Point mutations in a nanobody designed against an Asgard double zinc ribbon protein

Target sequence: MVTRVRFCAKCGRPVSDKANYCSDCAADITSGIQDRCDICGKSKFMSPLTFNTRIKKVYCKDCLNVFIAGLRTKEIPQREINKMLSKDFVPIS

Starting nanobody sequence: QLQLVESGGGLVQAGGSMRLSCAASRNIILNAMGWHRQAPGKQRELVAKIVGISPDLADSVKGRFTISRDNTKNTVYLQMNSLKVEDTAVYYCAAYDFLDDRWYWGQGTQVTVSS

A model of the two together, with the target as the first chain:
């Protein structure tokens, strides 16, 4: 069994293999952003929300899925999509 | 660029029905589509949206309005039933493009509900 060590993309601290940021940096990144999708307005109580740090917008699940579908139509490999999601997208609910 | 053209507005009596159409200049399957309205002296407000196959309506129109899309015609529809005088507004079609992070708007179509 091979264990992969991941590092916080902001501060470099070790994090779990499914995290892109440590808890402190994730809290800083999401501080002050609204708990609603910027595109369709769904609240955190209606859908999981994810912050797209590249353009500073909050996506609900449906909007995130359409964004990902758009990347696939541009023939971006799934590996690169997964890297972008783990690096630049932060769950906020 | 994405161009949106609304049609179907006009004068209707309270309790009546009307269907608005929004024709897009290209494929809209990967856009978040919506209808907004602006009554005189009021802020523009979201009425209905559809993202993928998931429609959602503002509380004020739930049960009376339906949003749908026909991707083969690049068209979004707003079916408005049981219309009330407070539904009087200019109705705008809107599309958000996730890849260029831009909103596109139509010119608007007037809906007037008389008592």
């Amino acid at each position: 069994m091979v264990t992969r060590v991941r590092f916080c993309a902001k501060c470099g601290r070790p994090v779990s293999d499914k995290a892109n940021y440590c808890s402190d940096c994730a809290a800083d990144i999401t501080s002050g952003i609204q708990d609603r999708c910027d595109i369709c307005g769904k609240s955190k109580f209606m859908s999981p929300l994810t912050f797209n740090t590249r353009i500073k917008k909050v996506y609900c699940k449906d909007c995130l899925n359409v964004f990902i579908a758009g990347l696939r139509t541009k023939e971006i490999p799934q590996r690169e999509i997964n890297k972008m999601l783990s690096k630049d997208f932060v769950p906020i609910s | 660029q994405l161009q949106l053209v609304e049609s179907g507005g006009g004068l209707v009596q309270a309790g009546g029905s009307m269907r608005l159409s929004c024709a897009a200049s290209r494929n809209i399957i990967l856009n978040a589509m919506g209808w907004h309205r602006q009554a005189p002296g009021k802020q523009r407000e979201l009425v209905a949206k559809i993202v993928g196959i998931s429609p959602d309506l503002a509380d004020s129109v739930k049960g009376r309005f339906t949003i749908s899309r026909d991707n083969t015609k690049n068209t979004v529809y707003l079916q408005m039933n049981s219309l009330k005088v407070e539904d009087t507004a200019v109705y705008y079609c809107a599309a958000y493009d996730f890849l260029d992070d831009r909103w596109y708007w139509g010119q608007g179509t007037q809906v007037t509900v008389s008592s």

The target is a double zinc ribbon domain-containing protein from the Asgard group, and the binder is a 115-residue nanobody (VHH), numbered sequentially rather than by an antibody convention. Structures and outcomes alike are computed, and none is confirmed by experiment.

The site on the target combines a helical face running from Asp62 to Lys74, the strand residues Lys57 and Tyr59, and loop residues including Ile39, Cys40 and Ile55. All three of the nanobody's binding loops (CDRs) reach it. In the starting design, Leu30 of CDR1 and Val51 and Ser54 of CDR2 meet the helical face, while Lys49 of CDR2 contacts target Cys40. CDR3 contributes Tyr96, Phe98, Leu99, Asp101 and Trp103. Each variant carries one new mutation and is compared with the parent sequence, meaning the best design up to that point.

1. Against the starting sequence, the Leu30 to Asn variant wins on predicted affinity. In CDR1, leucine rests against target Val66 and Ala69, whereas asparagine lies further along the helix, against Ala69 and Gly70, and forms a hydrogen bond with Thr73. Pairing an amide with the threonine hydroxyl plausibly outweighs the lost hydrophobic contact. Asn30 is carried forward.

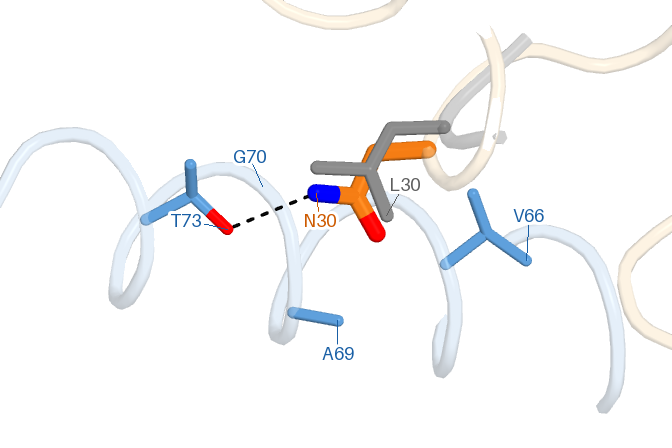
Leu30 to Asn, with the old side chain in gray, the new one in orange and target Val66, Ala69, Gly70 and Thr73 in blue. In every panel, a dashed line is a polar contact in that particular model; a bond that most other predictions lack is treated as absent in the text.

2. Once Tyr96 is mutated to Trp, the binder is expected to grip the target about as tightly as the parent sequence does. This CDR3 tyrosine touches target Ile39, and the larger indole reaches Ile55 and Lys57 as well. However, binder Val51 loses contact with target Val66, and binder Leu99 with target Phe67 and Leu71. The gains and losses may cancel, and Tyr96 stays.

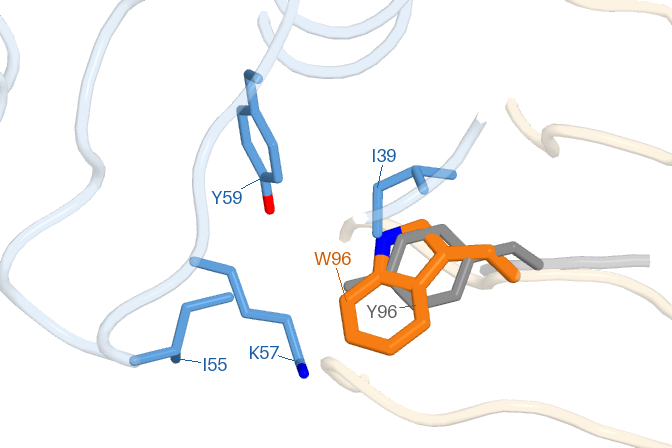
Tyr96 to Trp beside target Ile39, Ile55, Lys57 and Tyr59.

3. The complex between the target and the Asn31 to Phe variant is predicted to be less tight than the parent complex. Asn31, in CDR1, only grazes target Val66. The variant cannot be placed reliably on the target, so contacts do not explain the cost of the bulky ring. Asn31 is retained.

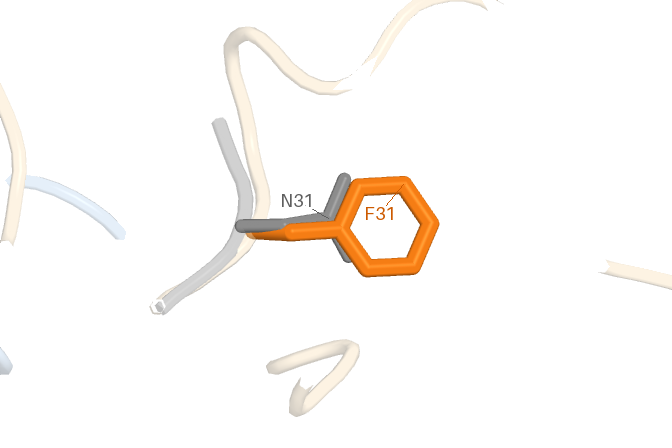
Asn31 to Phe, with no target residue near enough to be drawn.

4. Predicted affinity after mutation of Tyr96 to Ile is greatly reduced. The parent's ring lies against target Ile39, but no dependable binding arrangement emerges for the variant. Isoleucine is hydrophobic yet shorter and branched, which suggests that a nonpolar neighbor for Ile39 is not enough. The mutation is dropped.

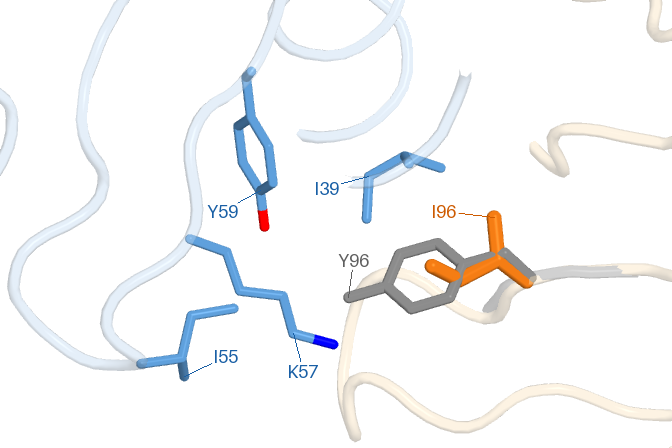
Tyr96 to Ile, with the variant laid onto the parent's pose, near target Ile39, Ile55, Lys57 and Tyr59.

5. Asn30 to Phe is a predicted loss for binding. The ring still covers target Ala69 and Gly70 and also touches Thr73, but it cannot make the hydrogen bond. Both hydrophobic residues, leucine and phenylalanine, thus rank below asparagine, which points to the polar contact as the useful feature. Asn30 remains.

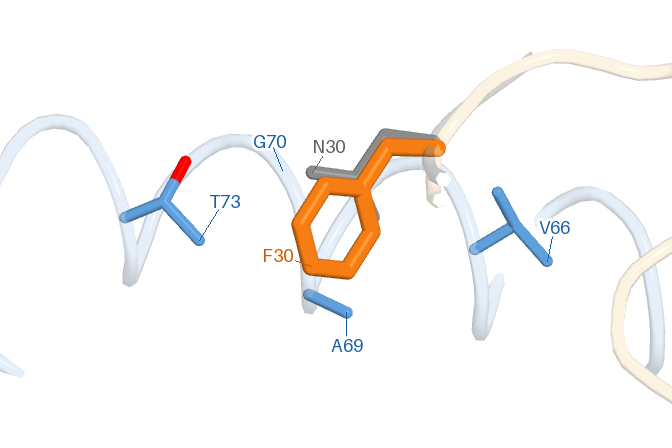
Asn30 to Phe, with the parent laid onto the new pose, near target Val66, Ala69, Gly70 and Thr73.

6. Against the parent sequence, the Lys49 to Asp variant loses heavily on computed affinity. The CDR2 lysine lies against target Cys40 and forms a hydrogen bond with its backbone, while the variant's placement is uncertain. Aspartate is much shorter and oppositely charged, so it probably cannot reproduce this link to the target loop. Lys49 is kept.

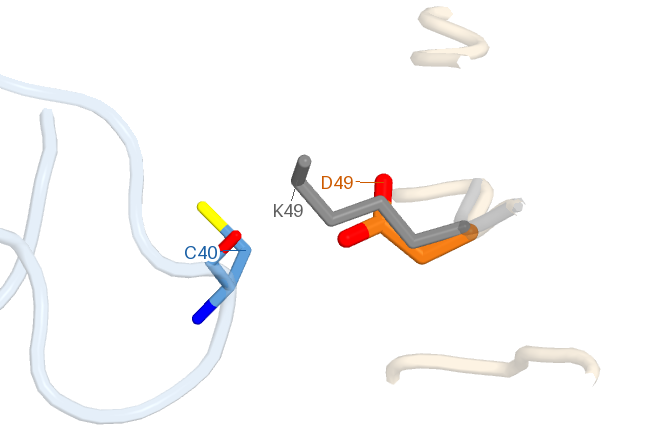
Lys49 to Asp, with the variant superimposed on the parent's pose, beside target Cys40.

7. With Met33 mutated to Val, the binder is predicted to hold the target more tightly than the parent sequence does. Neither side chain at this CDR1 position makes a consistent contact with the target, so the interface offers no direct explanation. The smaller, branched valine may alter how the nanobody supports its loops. Val33 joins Asn30 in the parent sequence.

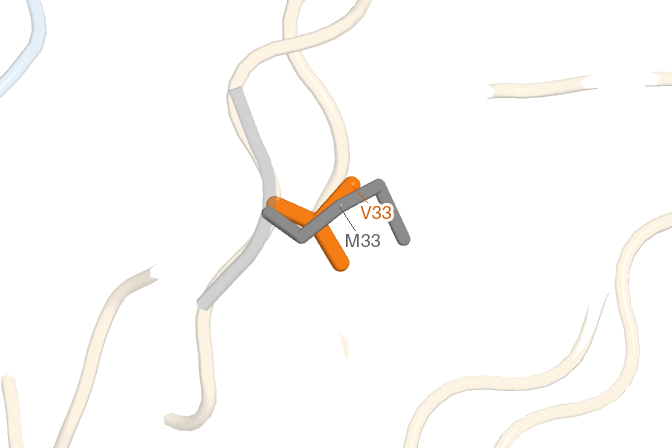
Met33 to Val, with no target residue close enough to appear.

8. The Phe98 to Leu variant is modelled to form a far weaker complex than the parent sequence. Phe98, in CDR3, touches target Ile39, Tyr59, Cys63, Val66 and Phe67, bridging loop, strand and helix. With leucine, the binder has no well-defined position on the target. A smaller aliphatic group probably cannot cover this hydrophobic patch as the flat ring does, and Phe98 stays.

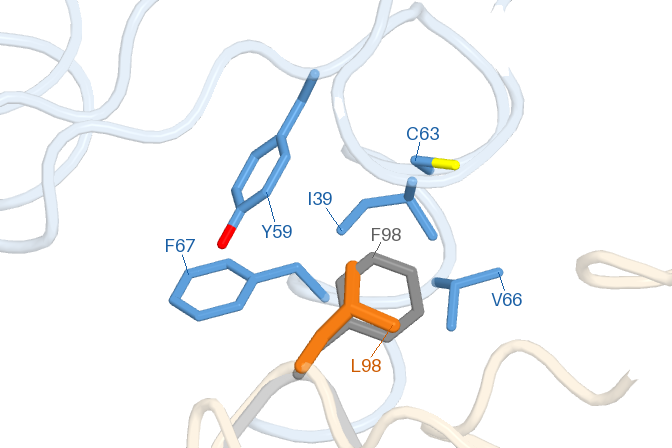
Phe98 to Leu among target Ile39, Tyr59, Cys63, Val66 and Phe67.

9. After mutation of Tyr96 to Phe, computed affinity falls sharply. The ring keeps its contact with target Ile39 and adds one with Lys57, and binder Asn30 regains a contact with target Ala69 that the current parent lacks. However, the salt bridge between binder Asp101 and target Lys57 disappears. Only a hydroxyl has been removed, so that group appears important, although no hydrogen bond from it to the target is evident. Tyr96 is retained.

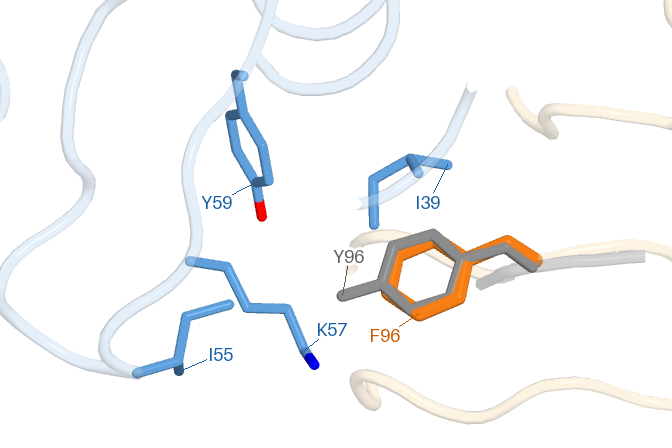
Tyr96 to Phe alongside target Ile39, Ile55, Lys57 and Tyr59.

10. Asp101 to Asn is predicted to be neutral for binding. The CDR3 aspartate touches target Ile55 and Lys57 and forms a salt bridge with the latter. Asparagine keeps only the Ile55 contact, while binder Asn30 again picks up target Ala69. The salt bridge therefore seems dispensable, and its loss alone is unlikely to explain the Tyr96 to Phe result. The parent sequence keeps Asp101.

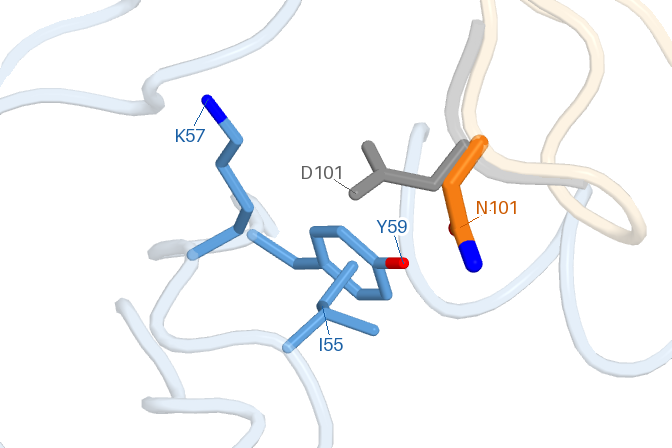
Asp101 to Asn beside target Ile55, Lys57 and Tyr59.

11. Compared with the parent sequence, the Phe98 to Met variant loses by a wide margin on predicted affinity. No trustworthy geometry is available for the new complex. Methionine is hydrophobic and fairly long, but its flexible chain presumably makes a poor substitute for a rigid ring between target Ile39, Tyr59 and the helix. The mutation is not carried forward.

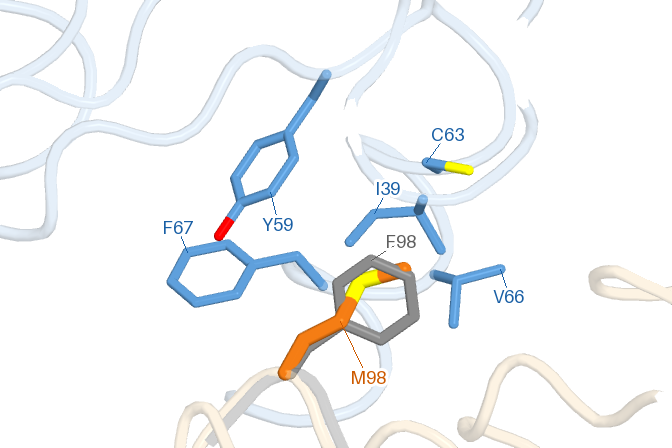
Phe98 to Met with target Ile39, Tyr59, Cys63, Val66 and Phe67.

12. Once Val51 is mutated to Thr, the binder is expected to grip the target far more loosely than the parent sequence does. Both side chains at this CDR2 position touch target Asp62, Cys63 and Val66, so no lost contact accounts for the difference. Threonine has nearly the shape of valine but replaces a methyl with a hydroxyl, which may be costly to withdraw from water without a compensating hydrogen bond. Val51 remains.

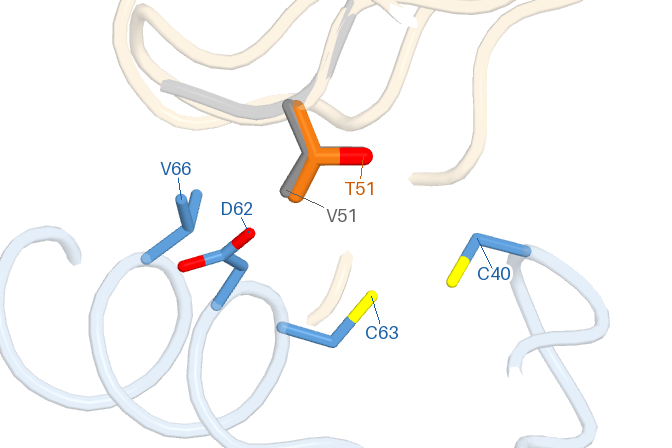
Val51 to Thr near target Cys40, Asp62, Cys63 and Val66.

13. The complex between the target and the Phe98 to Val variant is predicted to be much less tight than the parent complex. The new contacts cannot be assigned with confidence. Valine is smaller than either leucine or methionine and is unlikely to span the distance from target Ile39 to Phe67. Phe98 is kept.

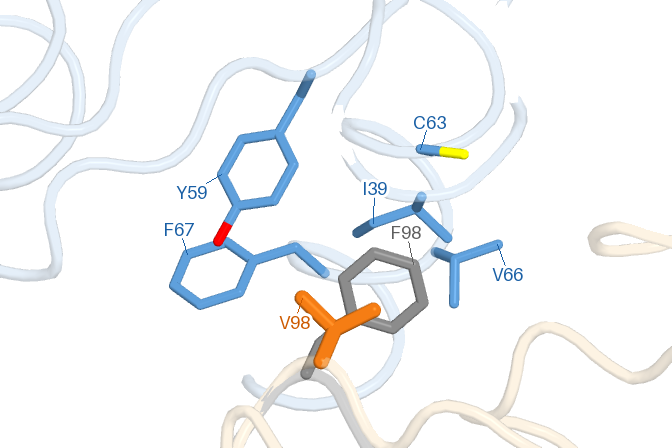
Phe98 to Val amid target Ile39, Tyr59, Cys63, Val66 and Phe67.

14. Modelled affinity after mutation of Tyr96 to Arg is much lower, and the variant yields no reliable complex. Arginine offers length and hydrogen-bond donors, but it replaces the aromatic ring on target Ile39 with a positively charged group. That probably suits neither the isoleucine nor the nearby target Lys57. The parent sequence is unchanged.

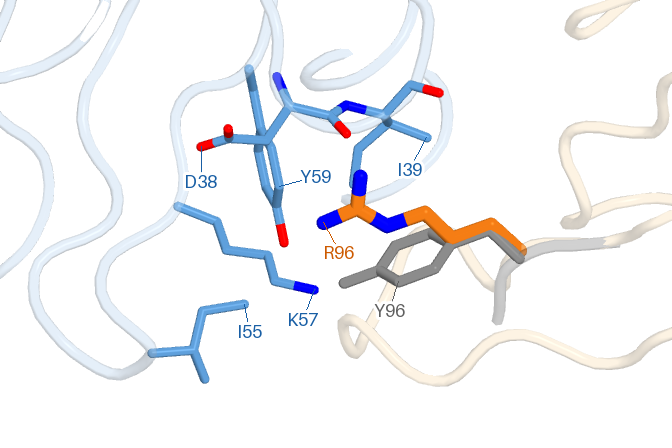
Tyr96 to Arg, with the variant laid onto the parent's pose, near target Asp38, Ile39, Ile55, Lys57 and Tyr59.

15. Pro55 to Thr is a predicted gain for binding. This position in the binder's CDR2 makes no persistent target contact with either residue, and the only contact gained is between binder Asn30 and target Ala69. That contact also appears in variants that bring no improvement, so it is a weak explanation. Releasing the backbone constraint of proline may instead let CDR2 settle more favorably. Thr55 is carried forward with Asn30 and Val33.

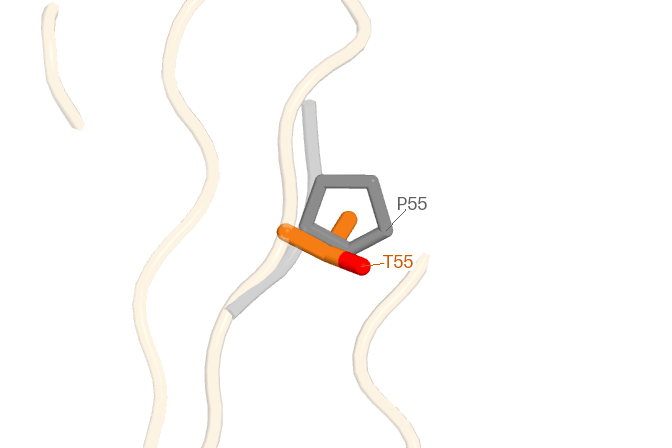
Pro55 to Thr in the binder, with no target residue within drawing distance.

16. Against the new parent sequence, the Phe98 to Arg variant falls far behind on predicted affinity. How it would sit on the target is unresolved. In the parent's arrangement, arginine would bring a charge into the patch around target Ile39, Val66 and Phe67, where nonpolar side chains probably cannot compensate for the loss of surrounding water. Phe98 stays.

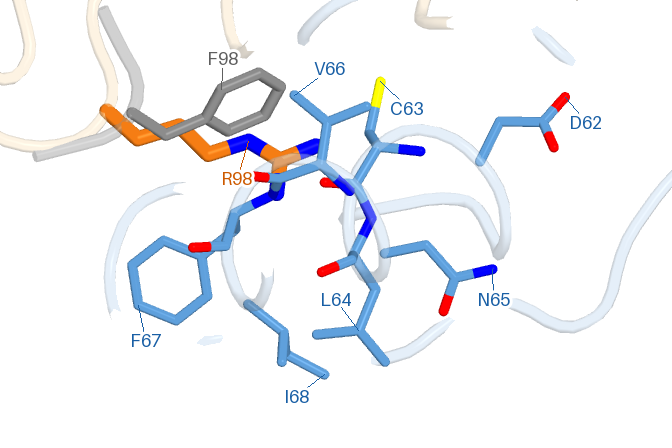
Phe98 to Arg, with the variant superimposed on the parent's pose, beside target residues Asp62 through Ile68.

17. When Asp101 to Asn is made in the parent sequence that now carries Thr55, the binder is expected to hold the target about as tightly as before. Asparagine again keeps the contact with target Ile55 and gives up both the packing and the salt bridge with Lys57. Agreement in two backgrounds supports the inference that this charge contributes little. Asp101 is retained.

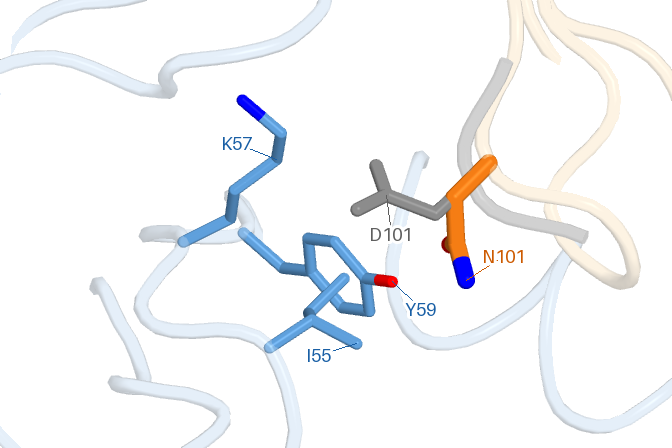
Asp101 to Asn next to target Ile55, Lys57 and Tyr59.

18. The Tyr96 to Asn variant is computed to form a far looser complex than the parent sequence, and its orientation on the target is uncertain. Asparagine can form hydrogen bonds but lacks the ring that lies against target Ile39. Taken with the other mutations here, this suggests a need for an aromatic ring and a polar group together, as in tyrosine and tryptophan. Tyr96 remains.

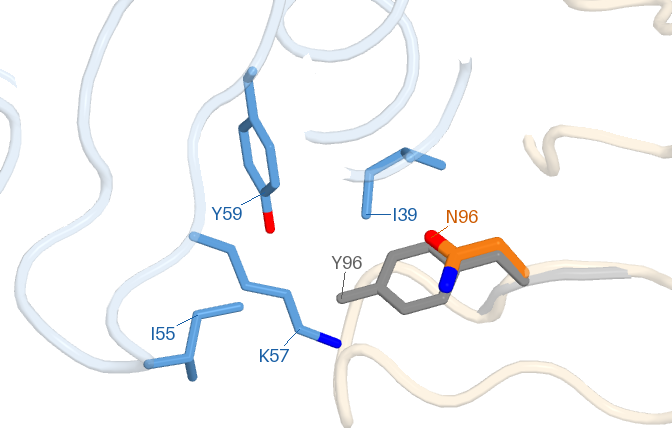
Tyr96 to Asn, with the variant laid onto the parent's pose, near target Ile39, Ile55, Lys57 and Tyr59.

The best design overall combines Leu30 to Asn, Met33 to Val and Pro55 to Thr. It ranks far above the starting nanobody in predicted binding, and its interface is modelled with confidence.

Final nanobody sequence: QLQLVESGGGLVQAGGSMRLSCAASRNIINNAVGWHRQAPGKQRELVAKIVGISTDLADSVKGRFTISRDNTKNTVYLQMNSLKVEDTAVYYCAAYDFLDDRWYWGQGTQVTVSS

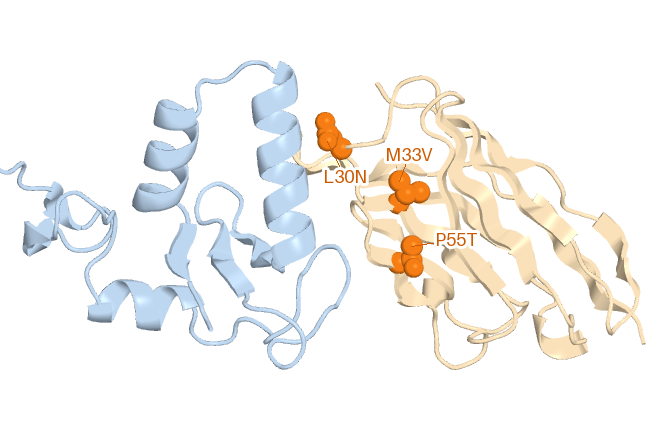
The whole final complex, with the target in pale blue, the binder in pale orange and the side chains that differ from the start as orange spheres.

Against this target, the predictions favor a hydrophobic center bordered by specific hydrogen bonds. Binder position 98 is best served by phenylalanine, spanning target Ile39, Tyr59 and the helical face. Position 96 appears to need an aromatic side chain with a hydrogen-bond donor, with tyrosine and tryptophan about equal. Position 51 favors nonpolar valine against the helix, position 49 a lysine that reaches the backbone of target Cys40, and position 30 an asparagine that pairs with target Thr73.

The predictions also favor Val33 and Thr55 in the binder, presumably through indirect effects, and accept either aspartate or asparagine at position 101. Binder Ser54, Leu99 and Trp103 contact the target too, but their preferences are untested. The changes to avoid are aliphatic or positively charged replacements at 98, loss of either the ring or its polar group at 96, threonine at 51, aspartate at 49, large hydrophobic residues at 30 and phenylalanine at 31.